Designing a minibinder against a Flavihumibacter LytTR-type domain

The target is an HTH LytTR-type domain-containing protein from an unclassified Flavihumibacter, and the starting design is a helical minibinder of 88 residues. Every structure and outcome here comes from computational prediction, and none is an experimental measurement.

Target sequence: MSTPYYFYRNNGFLMQMHIDVIALLEVNKNYVRFFTKHGQVDIRTTLENALAQLPKNHFIQVHRSYAVPFNQIDRIGKDSLFIFADPNLEIPISRKYYKELLKHIKIIGPDLLEPDQTDENIEL

Starting binder: HRLAAANLSPAEREAVIAEIRRRIDKFFDFTLERVRAQGGLTEFMLDQIAFNYNRSLYYAEEYGLEPEGAEIFERYARRFFEQVARDQ

Predicted complex (target, then binder):
Amino acid sequence: MSTPYYFYRNNGFLMQMHIDVIALLEVNKNYVRFFTKHGQVDIRTTLENALAQLPKNHFIQVHRSYAVPFNQIDRIGKDSLFIFADPNLEIPISRKYYKELLKHIKIIGPDLLEPDQTDENIEL
Amino acid sequence: HRLAAANLSPAEREAVIAEIRRRIDKFFDFTLERVRAQGGLTEFMLDQIAFNYNRSLYYAEEYGLEPEGAEIFERYARRFFEQVARDQ
Repeated sequence: MSTPYYFYRNNGFLMQMHIDVIALLEVNKNYVRFFTKHGQVDIRTTLENALAQLPKNHFIQVHRSYAVPFNQIDRIGKDSLFIFADPNLEIPISRKYYKELLKHIKIIGPDLLEPDQTDENIEL
Repeated sequence: HRLAAANLSPAEREAVIAEIRRRIDKFFDFTLERVRAQGGLTEFMLDQIAFNYNRSLYYAEEYGLEPEGAEIFERYARRFFEQVARDQ
């Protein structure tokens, strides 16, 4: 059973946020910034705690400071990725998280590791 | 965020505005390429436009230039939708 929405505390209210409106989670000091299509929401929590409360199949942590929903991932390079929502943002991928990220994607292609066809933006 | 804007010289202000414009231009270039490759505008692409509006204002907010950022984005969005309509 999925929960398409969450509540968070803000200025004396419990405010609703739907999971599908989030494009990026970014750590900012003691807050996690949720970048949404309606604006930014800063929630006082850790990225680890935020991800534990969100559907695991929807988000992946790629860096100690960044998590993204899978449907936002446009390109994955050697040590960074780009999201559809912001092609100016190069999101770093830490070595710690890179192997786990690759386990969650499906790669279609004729052959990998052909010498003259290696794309420097993708390494396996 | 207002403190950063208070410290901008006229030249620094123009440089920040130029960078805001460059970022928005790149986003709409990428988005138009995808519309053409897919043969039309999708709901997913409309969502990305909304996300990028938020990202552009977030960048502009660091400099107290949210009104300028919004104006630039709206001009690019109008141009983009007009181009998409012409392509149909």

The binder rests on the target through its second and third helices. On helix 2, R23, K26, F27 and F30 meet the target loop at P87 and N88, while R34 forms a salt bridge with target D74 and touches target F84. On helix 3, F44 and Q48 also touch F84, and Q48 hydrogen-bonds to target Q72. Binder D47 pairs with target K37, with A50 alongside, and binder F51 lies among target V21, I22, A23, T36, K37 and A85. Binder N52 and N54 hydrogen-bond to the target backbone at A85 and T36, respectively. Finally, binder R55 pairs with target D86 beside F35, and binder Y58 lies against target R33, F35 and Q40.

Each mutant introduces substitutions into the incumbent, the best binder so far, and is judged against it.

Mutant 1. Versus the incumbent, R23→H with Q48→M and Y58→L is predicted to bind far worse. Binder H23 keeps the backbone hydrogen bond to target N88. M48 lies against target Q72, F84 and A85 but gives up the hydrogen bond to Q72. L58 only grazes target Q40, where tyrosine covered R33 and F35 too and hydrogen-bonded to R33. That loss looks costly, though the substitutions cannot be separated. The starting design stays.

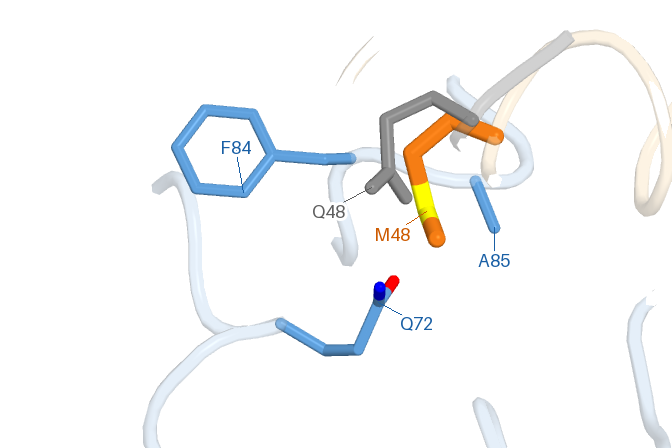
Q48→M beside target Q72, F84 and A85, with the old side chain gray, the new one orange and target residues blue, as in all the close-ups. These views use one predicted model apiece and draw its polar contacts as dashes; the description keeps to bonds found in a majority of the models.

Mutant 2. F27→Y, A50→E and R55→Q presumably make the binder much inferior to the incumbent. The model cannot place it reliably, so only the old contacts offer clues. Binder F27 touched target P87, and A50 touched target K37. Neutral glutamine cannot keep the salt bridge from binder R55 to target D86, but any of these changes could be responsible.

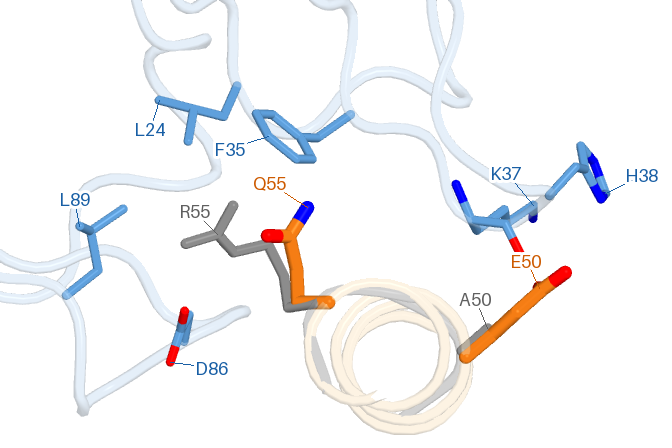
R55→Q and A50→E, overlaid on the incumbent's pose, with target L24, F35, K37, H38, D86 and L89.

Mutant 3. By the model's reckoning, the E43→R variant is a far weaker binder than the incumbent. Binder E43, on helix 3, has no persistent contact with the target, yet reversing its charge leaves the docking uncertain. The contacts do not explain this result.

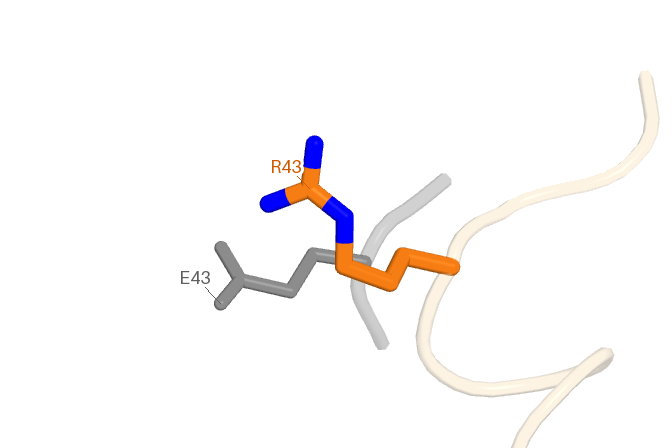
E43→R, with no target residue near enough to be drawn.

Mutant 4. The computed effect of R22→Y and D47→I on binding is strongly unfavorable, and no dependable pose emerges. Binder R22 only brushed target N88, whereas D47 formed a salt bridge with target K37. Isoleucine offers that lysine no countercharge, which makes it the more obvious suspect.

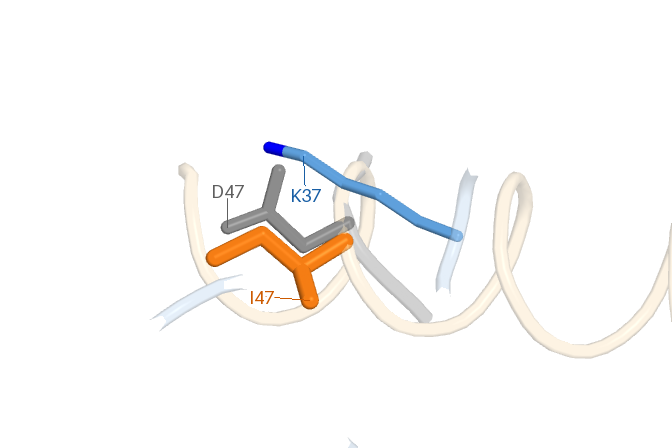
D47→I, overlaid on the incumbent's pose, beside target K37.

Mutant 5. Together, K26→Q, R34→I and F44→Y sharply reduce predicted affinity, and the binder's position becomes unclear. In the incumbent, K26 touches target P87, while R34 and F44 both touch target F84. Isoleucine at 34 cannot maintain the salt bridge to target D74, a plausible but unisolated cause.

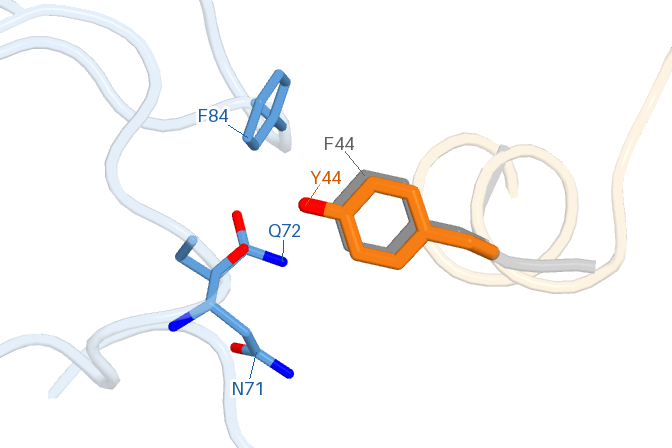
F44→Y, overlaid on the incumbent's pose, with target N71, Q72 and F84.

Mutant 6. Compared with the incumbent, K26→R with F44→Y is predicted to bind worse. Binder Y44 stays against target F84 and adds hydrogen bonds to Q72 and the backbone of N71. Binder R26, however, lies near target R75, whereas the lysine rested on P87. Repulsion between the arginines may outweigh the new bonds. Since Y44 docks here, it probably does not explain the uncertain pose of mutant 5 by itself.

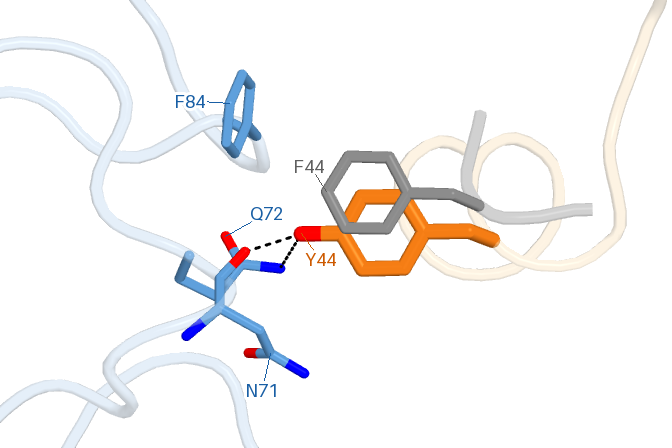
F44→Y beside target N71, Q72 and F84.

Mutant 7. F30→D, N52→Q and Y58→N are expected to leave the binder far inferior to the incumbent. It docks differently: D30 loses the contact with target P87, and Q52 loses the hydrogen bond to the backbone of target A85. Binder N58 leaves the target's R33, F35 and Q40 for H63 and Y66. Contacts on both helices change at once, so the blame cannot be assigned.

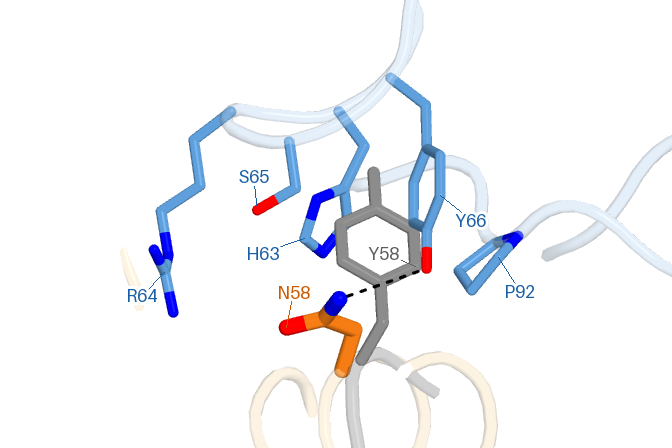
Y58→N, with the old binder overlaid on the new pose, near target H63, R64, S65, Y66 and P92.

Mutant 8. The model rates the variant with F27→S, Q48→F and Y58→R a much weaker binder than the incumbent, and finds no trustworthy placement. Serine removes the binder's ring from target P87, and phenylalanine cannot hydrogen-bond to target Q72. In the old pose, binder R58 would also face the like charge of target R33. Each is a possible liability.

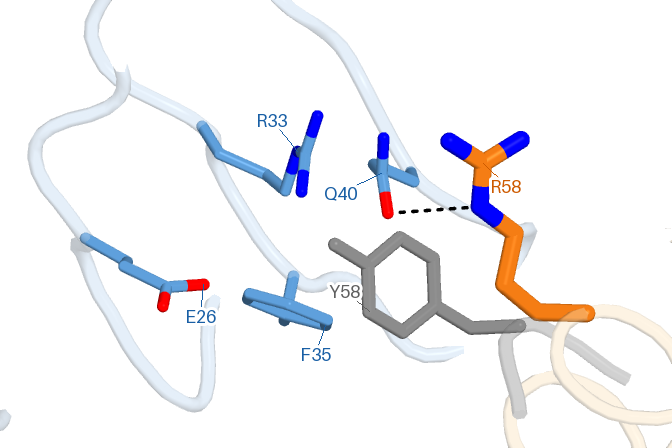
Y58→R with target E26, R33, F35 and Q40.

Mutant 9. The computed effect of F51→L, Y53→R and R55→F on binding is strongly favorable. Binder F55 gives up arginine's salt bridge to target D86 but still touches D86 and F35, and now reaches A23, L24, I83, A85 and L89. This largely nonpolar pocket plausibly suits an aromatic ring better than a charge. The smaller L51 keeps target A23, T36, K37 and A85 while releasing V21 and I22. Position 53 has no lasting target contact either way. The ring at 55 is the likeliest contributor, but the credit belongs to the set, and all three substitutions enter the new incumbent.

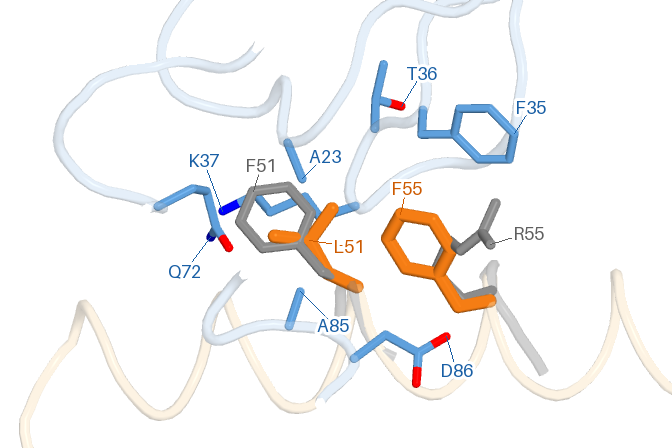
F51→L and R55→F with target A23, F35, T36, K37, Q72, A85 and D86.

Mutant 10. The L51→F and N54→Y pair reduces predicted affinity. Binder F51 regains target V21 and I22. Y54 lies along target K37, H38 and G39 and hydrogen-bonds to the backbone of H38, replacing asparagine's bonds to T36, K37 and Q40. Two large rings a helical turn apart may fit poorly against this loop, though neither is tested alone. Mutant 9 remains the incumbent.

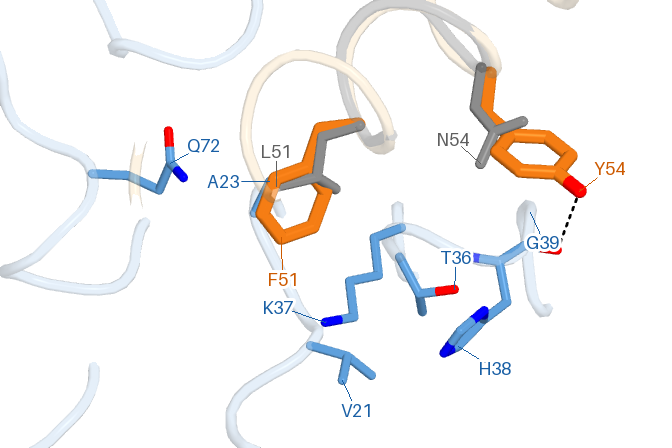
L51→F and N54→Y with target V21, A23, T36, K37, H38, G39 and Q72.

Mutant 11. Versus the incumbent, Y58→H is predicted to bind far worse. The binder adopts another pose, with H58 against target H63 and Y66 instead of R33, F35 and Q40. This single substitution isolates the tyrosine's importance. Its broad ring and its hydrogen bond to R33 probably hold this part of helix 3 in place, which the shorter histidine seems unable to do.

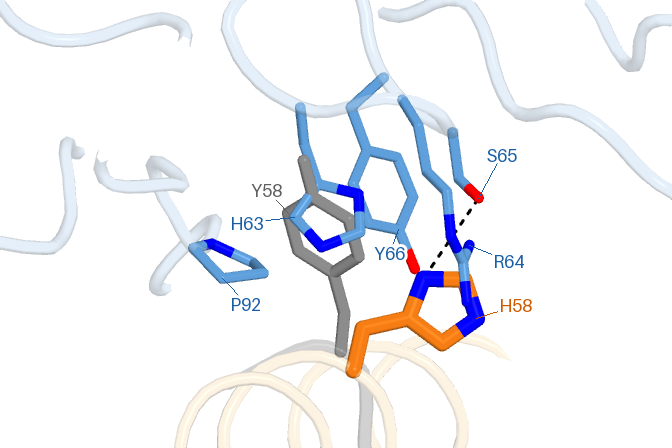
Y58→H, with the old binder overlaid on the new pose, near target H63, R64, S65, Y66 and P92.

Mutant 12. F44→I, D47→M and Y58→H presumably make the binder much inferior to the incumbent. The pose again shifts, bringing binder H58 to target H63 and Y66. I44 loses target F84, and M47 trades the salt bridge with target K37 for contact with F35 and Q40. Histidine alone displaces the binder in mutant 11, so we learn little about the other substitutions.

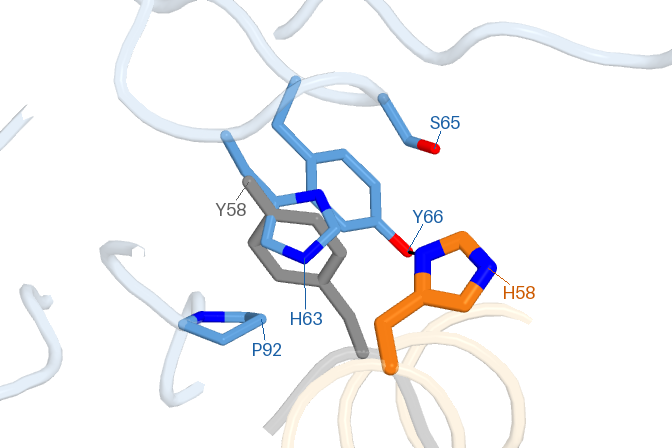
Y58→H, with the old binder overlaid on the new pose, near target H63, S65, Y66 and P92.

Mutant 13. By the model's reckoning, the N54→V variant is a stronger binder than the incumbent. Binder N54 hydrogen-bonded to the backbone of target T36 and K37 and also to Q40, whereas valine simply nestles against K37 and G39. A compact nonpolar group may fit this loop without the cost of stripping water from an amide, so those hydrogen bonds appear dispensable. V54 is carried forward.

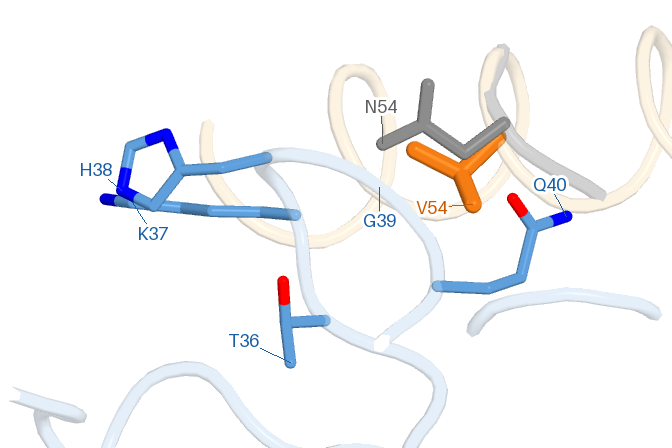
N54→V with target T36, K37, H38, G39 and Q40.

Mutant 14. The modelled effect of V54→Y, F55→R and Y58→D on binding is strongly unfavorable, and the complex has no reliable arrangement. The substitutions put bulk where binder V54 met target K37 and G39, return a charge to the pocket around target L24 and I83, and remove the tyrosine beside target R33. Aspartate could in principle pair with R33, but that possibility does not rescue this combination.

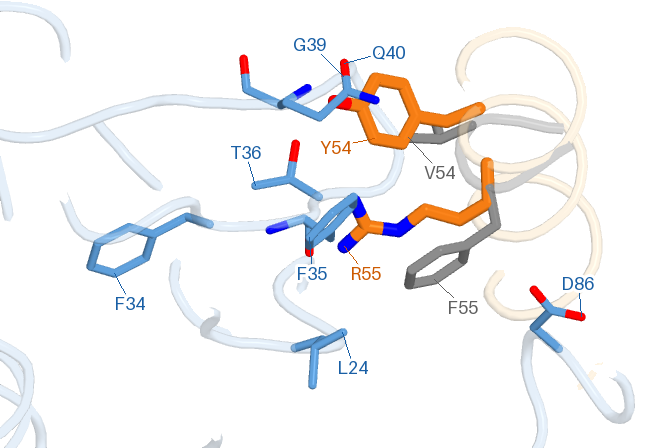
F55→R and V54→Y, overlaid on the incumbent's pose, with target L24, F34, F35, T36, G39, Q40 and D86.

Mutant 15. Combining R23→K, Q48→Y and F55→L greatly reduces expected affinity and leaves the docking unresolved. Binder R23 lay against target N88, and Q48 hydrogen-bonded to target Q72 beside F84. Tyrosine may crowd that site, and leucine may underfill the pocket that binder F55 occupied, but neither idea is tested separately.

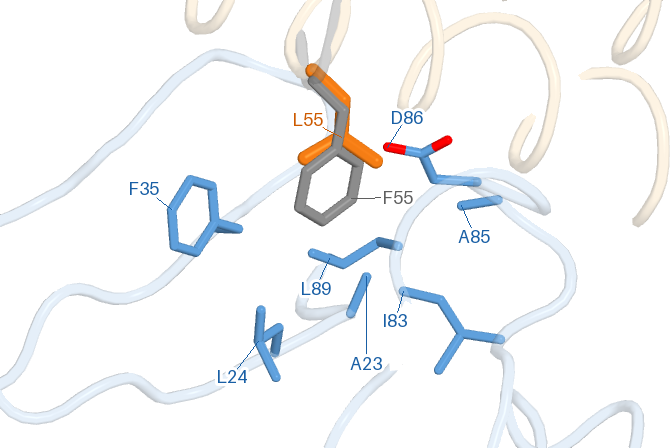
F55→L, overlaid on the incumbent's pose, with target A23, L24, F35, I83, A85, D86 and L89.

Mutant 16. Against the incumbent, Q48→N with A50→D is predicted to bind better. The shorter binder N48 keeps the hydrogen bond to target Q72 and the contact with F84, and adds A85. Binder F44 also gains target N71. D50 touches target K37 as alanine did, and its negative charge may complement the lysine, although no salt bridge appears. Either substitution could supply the gain, and both join the incumbent.

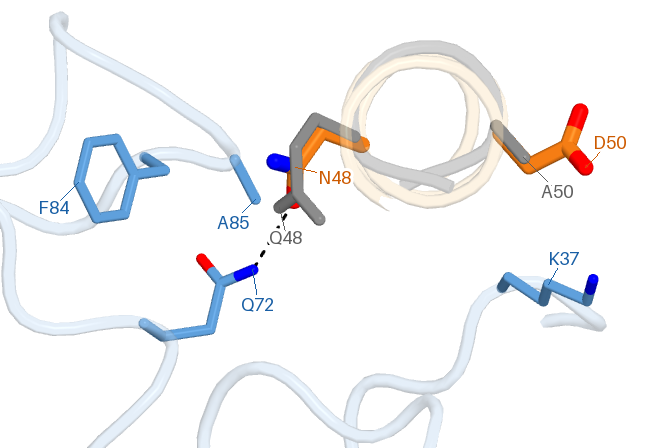
Q48→N and A50→D with target K37, Q72, F84 and A85.

Mutant 17. D47→H is expected to make the binder inferior to the incumbent. Binder H47 touches target V21 and K37 and hydrogen-bonds to the backbone of D20, but the salt bridge to K37 disappears, as does the contact between binder F44 and target N71. The charge pair is probably worth more than its replacements, consistent with mutants 4 and 12. D47 stays.

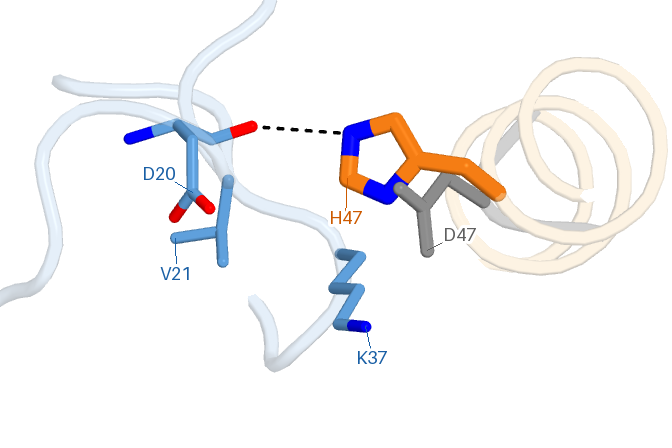
D47→H with target D20, V21 and K37.

Mutant 18. In the model's estimate, the L51→K variant is a far weaker binder than the incumbent. Binder K51 keeps target A23, K37 and A85 and reaches V21 but loses T36, while binder Y58 no longer lies against target R33. Placing a positive charge among nonpolar side chains, next to target K37, is the likely penalty.

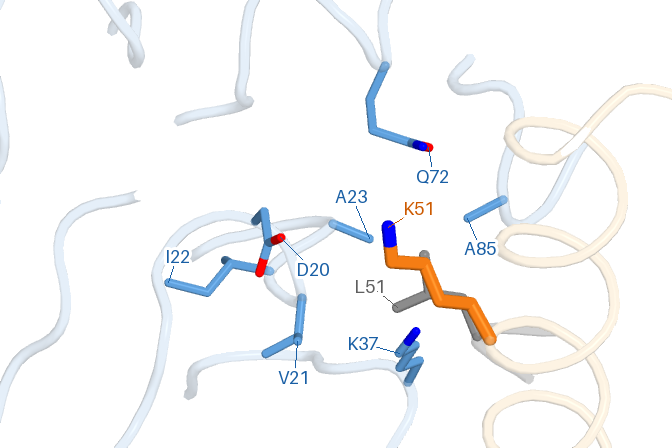
L51→K with target D20, V21, I22, A23, K37, Q72 and A85.

Mutant 19. The computed effect of K26→W and L51→V on binding is strongly unfavorable, with no credible placement of the binder. Tryptophan adds considerable bulk where binder K26 met target P87, and valine may be too short to span target A23, T36, K37 and A85 as leucine does. Their contributions cannot be separated.

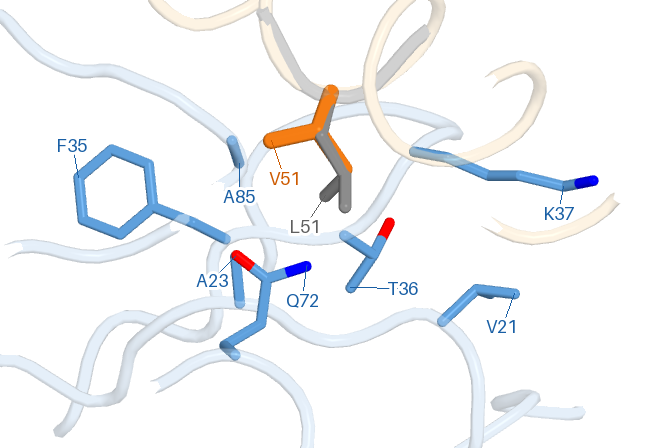
L51→V, overlaid on the incumbent's pose, with target V21, A23, F35, T36, K37, Q72 and A85.

The best design overall is mutant 16, which differs from the start by Q48→N, A50→D, F51→L, Y53→R, N54→V and R55→F. It is predicted to bind far better than the starting design, and the model is confident in its interface.

Final binder: HRLAAANLSPAEREAVIAEIRRRIDKFFDFTLERVRAQGGLTEFMLDNIDLNRVFSLYYAEEYGLEPEGAEIFERYARRFFEQVARDQ

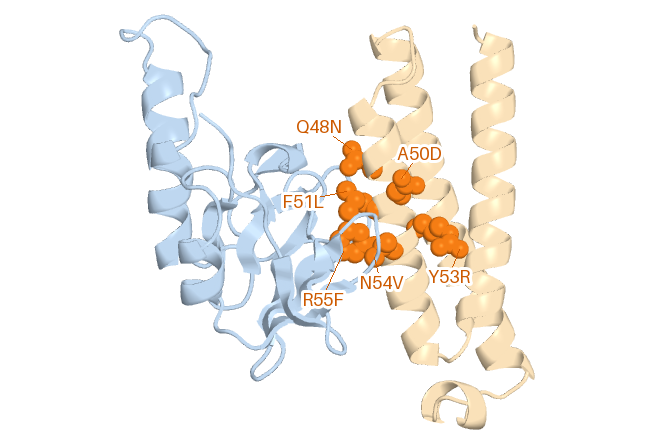
The whole final complex, with the target pale blue, the binder pale orange and the side chains that differ from the start shown as orange spheres.

For this target, the predictions favor a nonpolar center on binder helix 3. That means phenylalanine at 55 in the pocket lined by target A23, L24, F35, I83, A85 and L89, leucine at 51 between target A23 and K37, and a compact valine at 54 against target K37 and G39. Binder Y58 appears to anchor this stretch at target R33, F35 and Q40, and every mutant that replaces it fares far worse.

Around that center, the predictions favor aspartate at binder 47 to pair with target K37, and the combination of D50 beside that lysine with N48 bonding to target Q72. The best design also retains binder F44 and R34 at target F84, the salt bridge from R34 to target D74, and the bond from binder N52 to the backbone of target A85. Binder R23, K26, F27 and F30 still cover target P87 and N88. None of these retained residues is tested alone.

The clearest changes to avoid are lysine at binder 51, histidine at 47 or 58, and arginine at 43, the last for reasons the contacts do not reveal. Large side chains at 48 or 54 and arginine at 26 are also suspect, though they appear only in combinations. Across these predictions, extra hydrogen bonds are no guarantee of improvement, and matching each side chain's size and polarity to its patch of the target seems the better guide.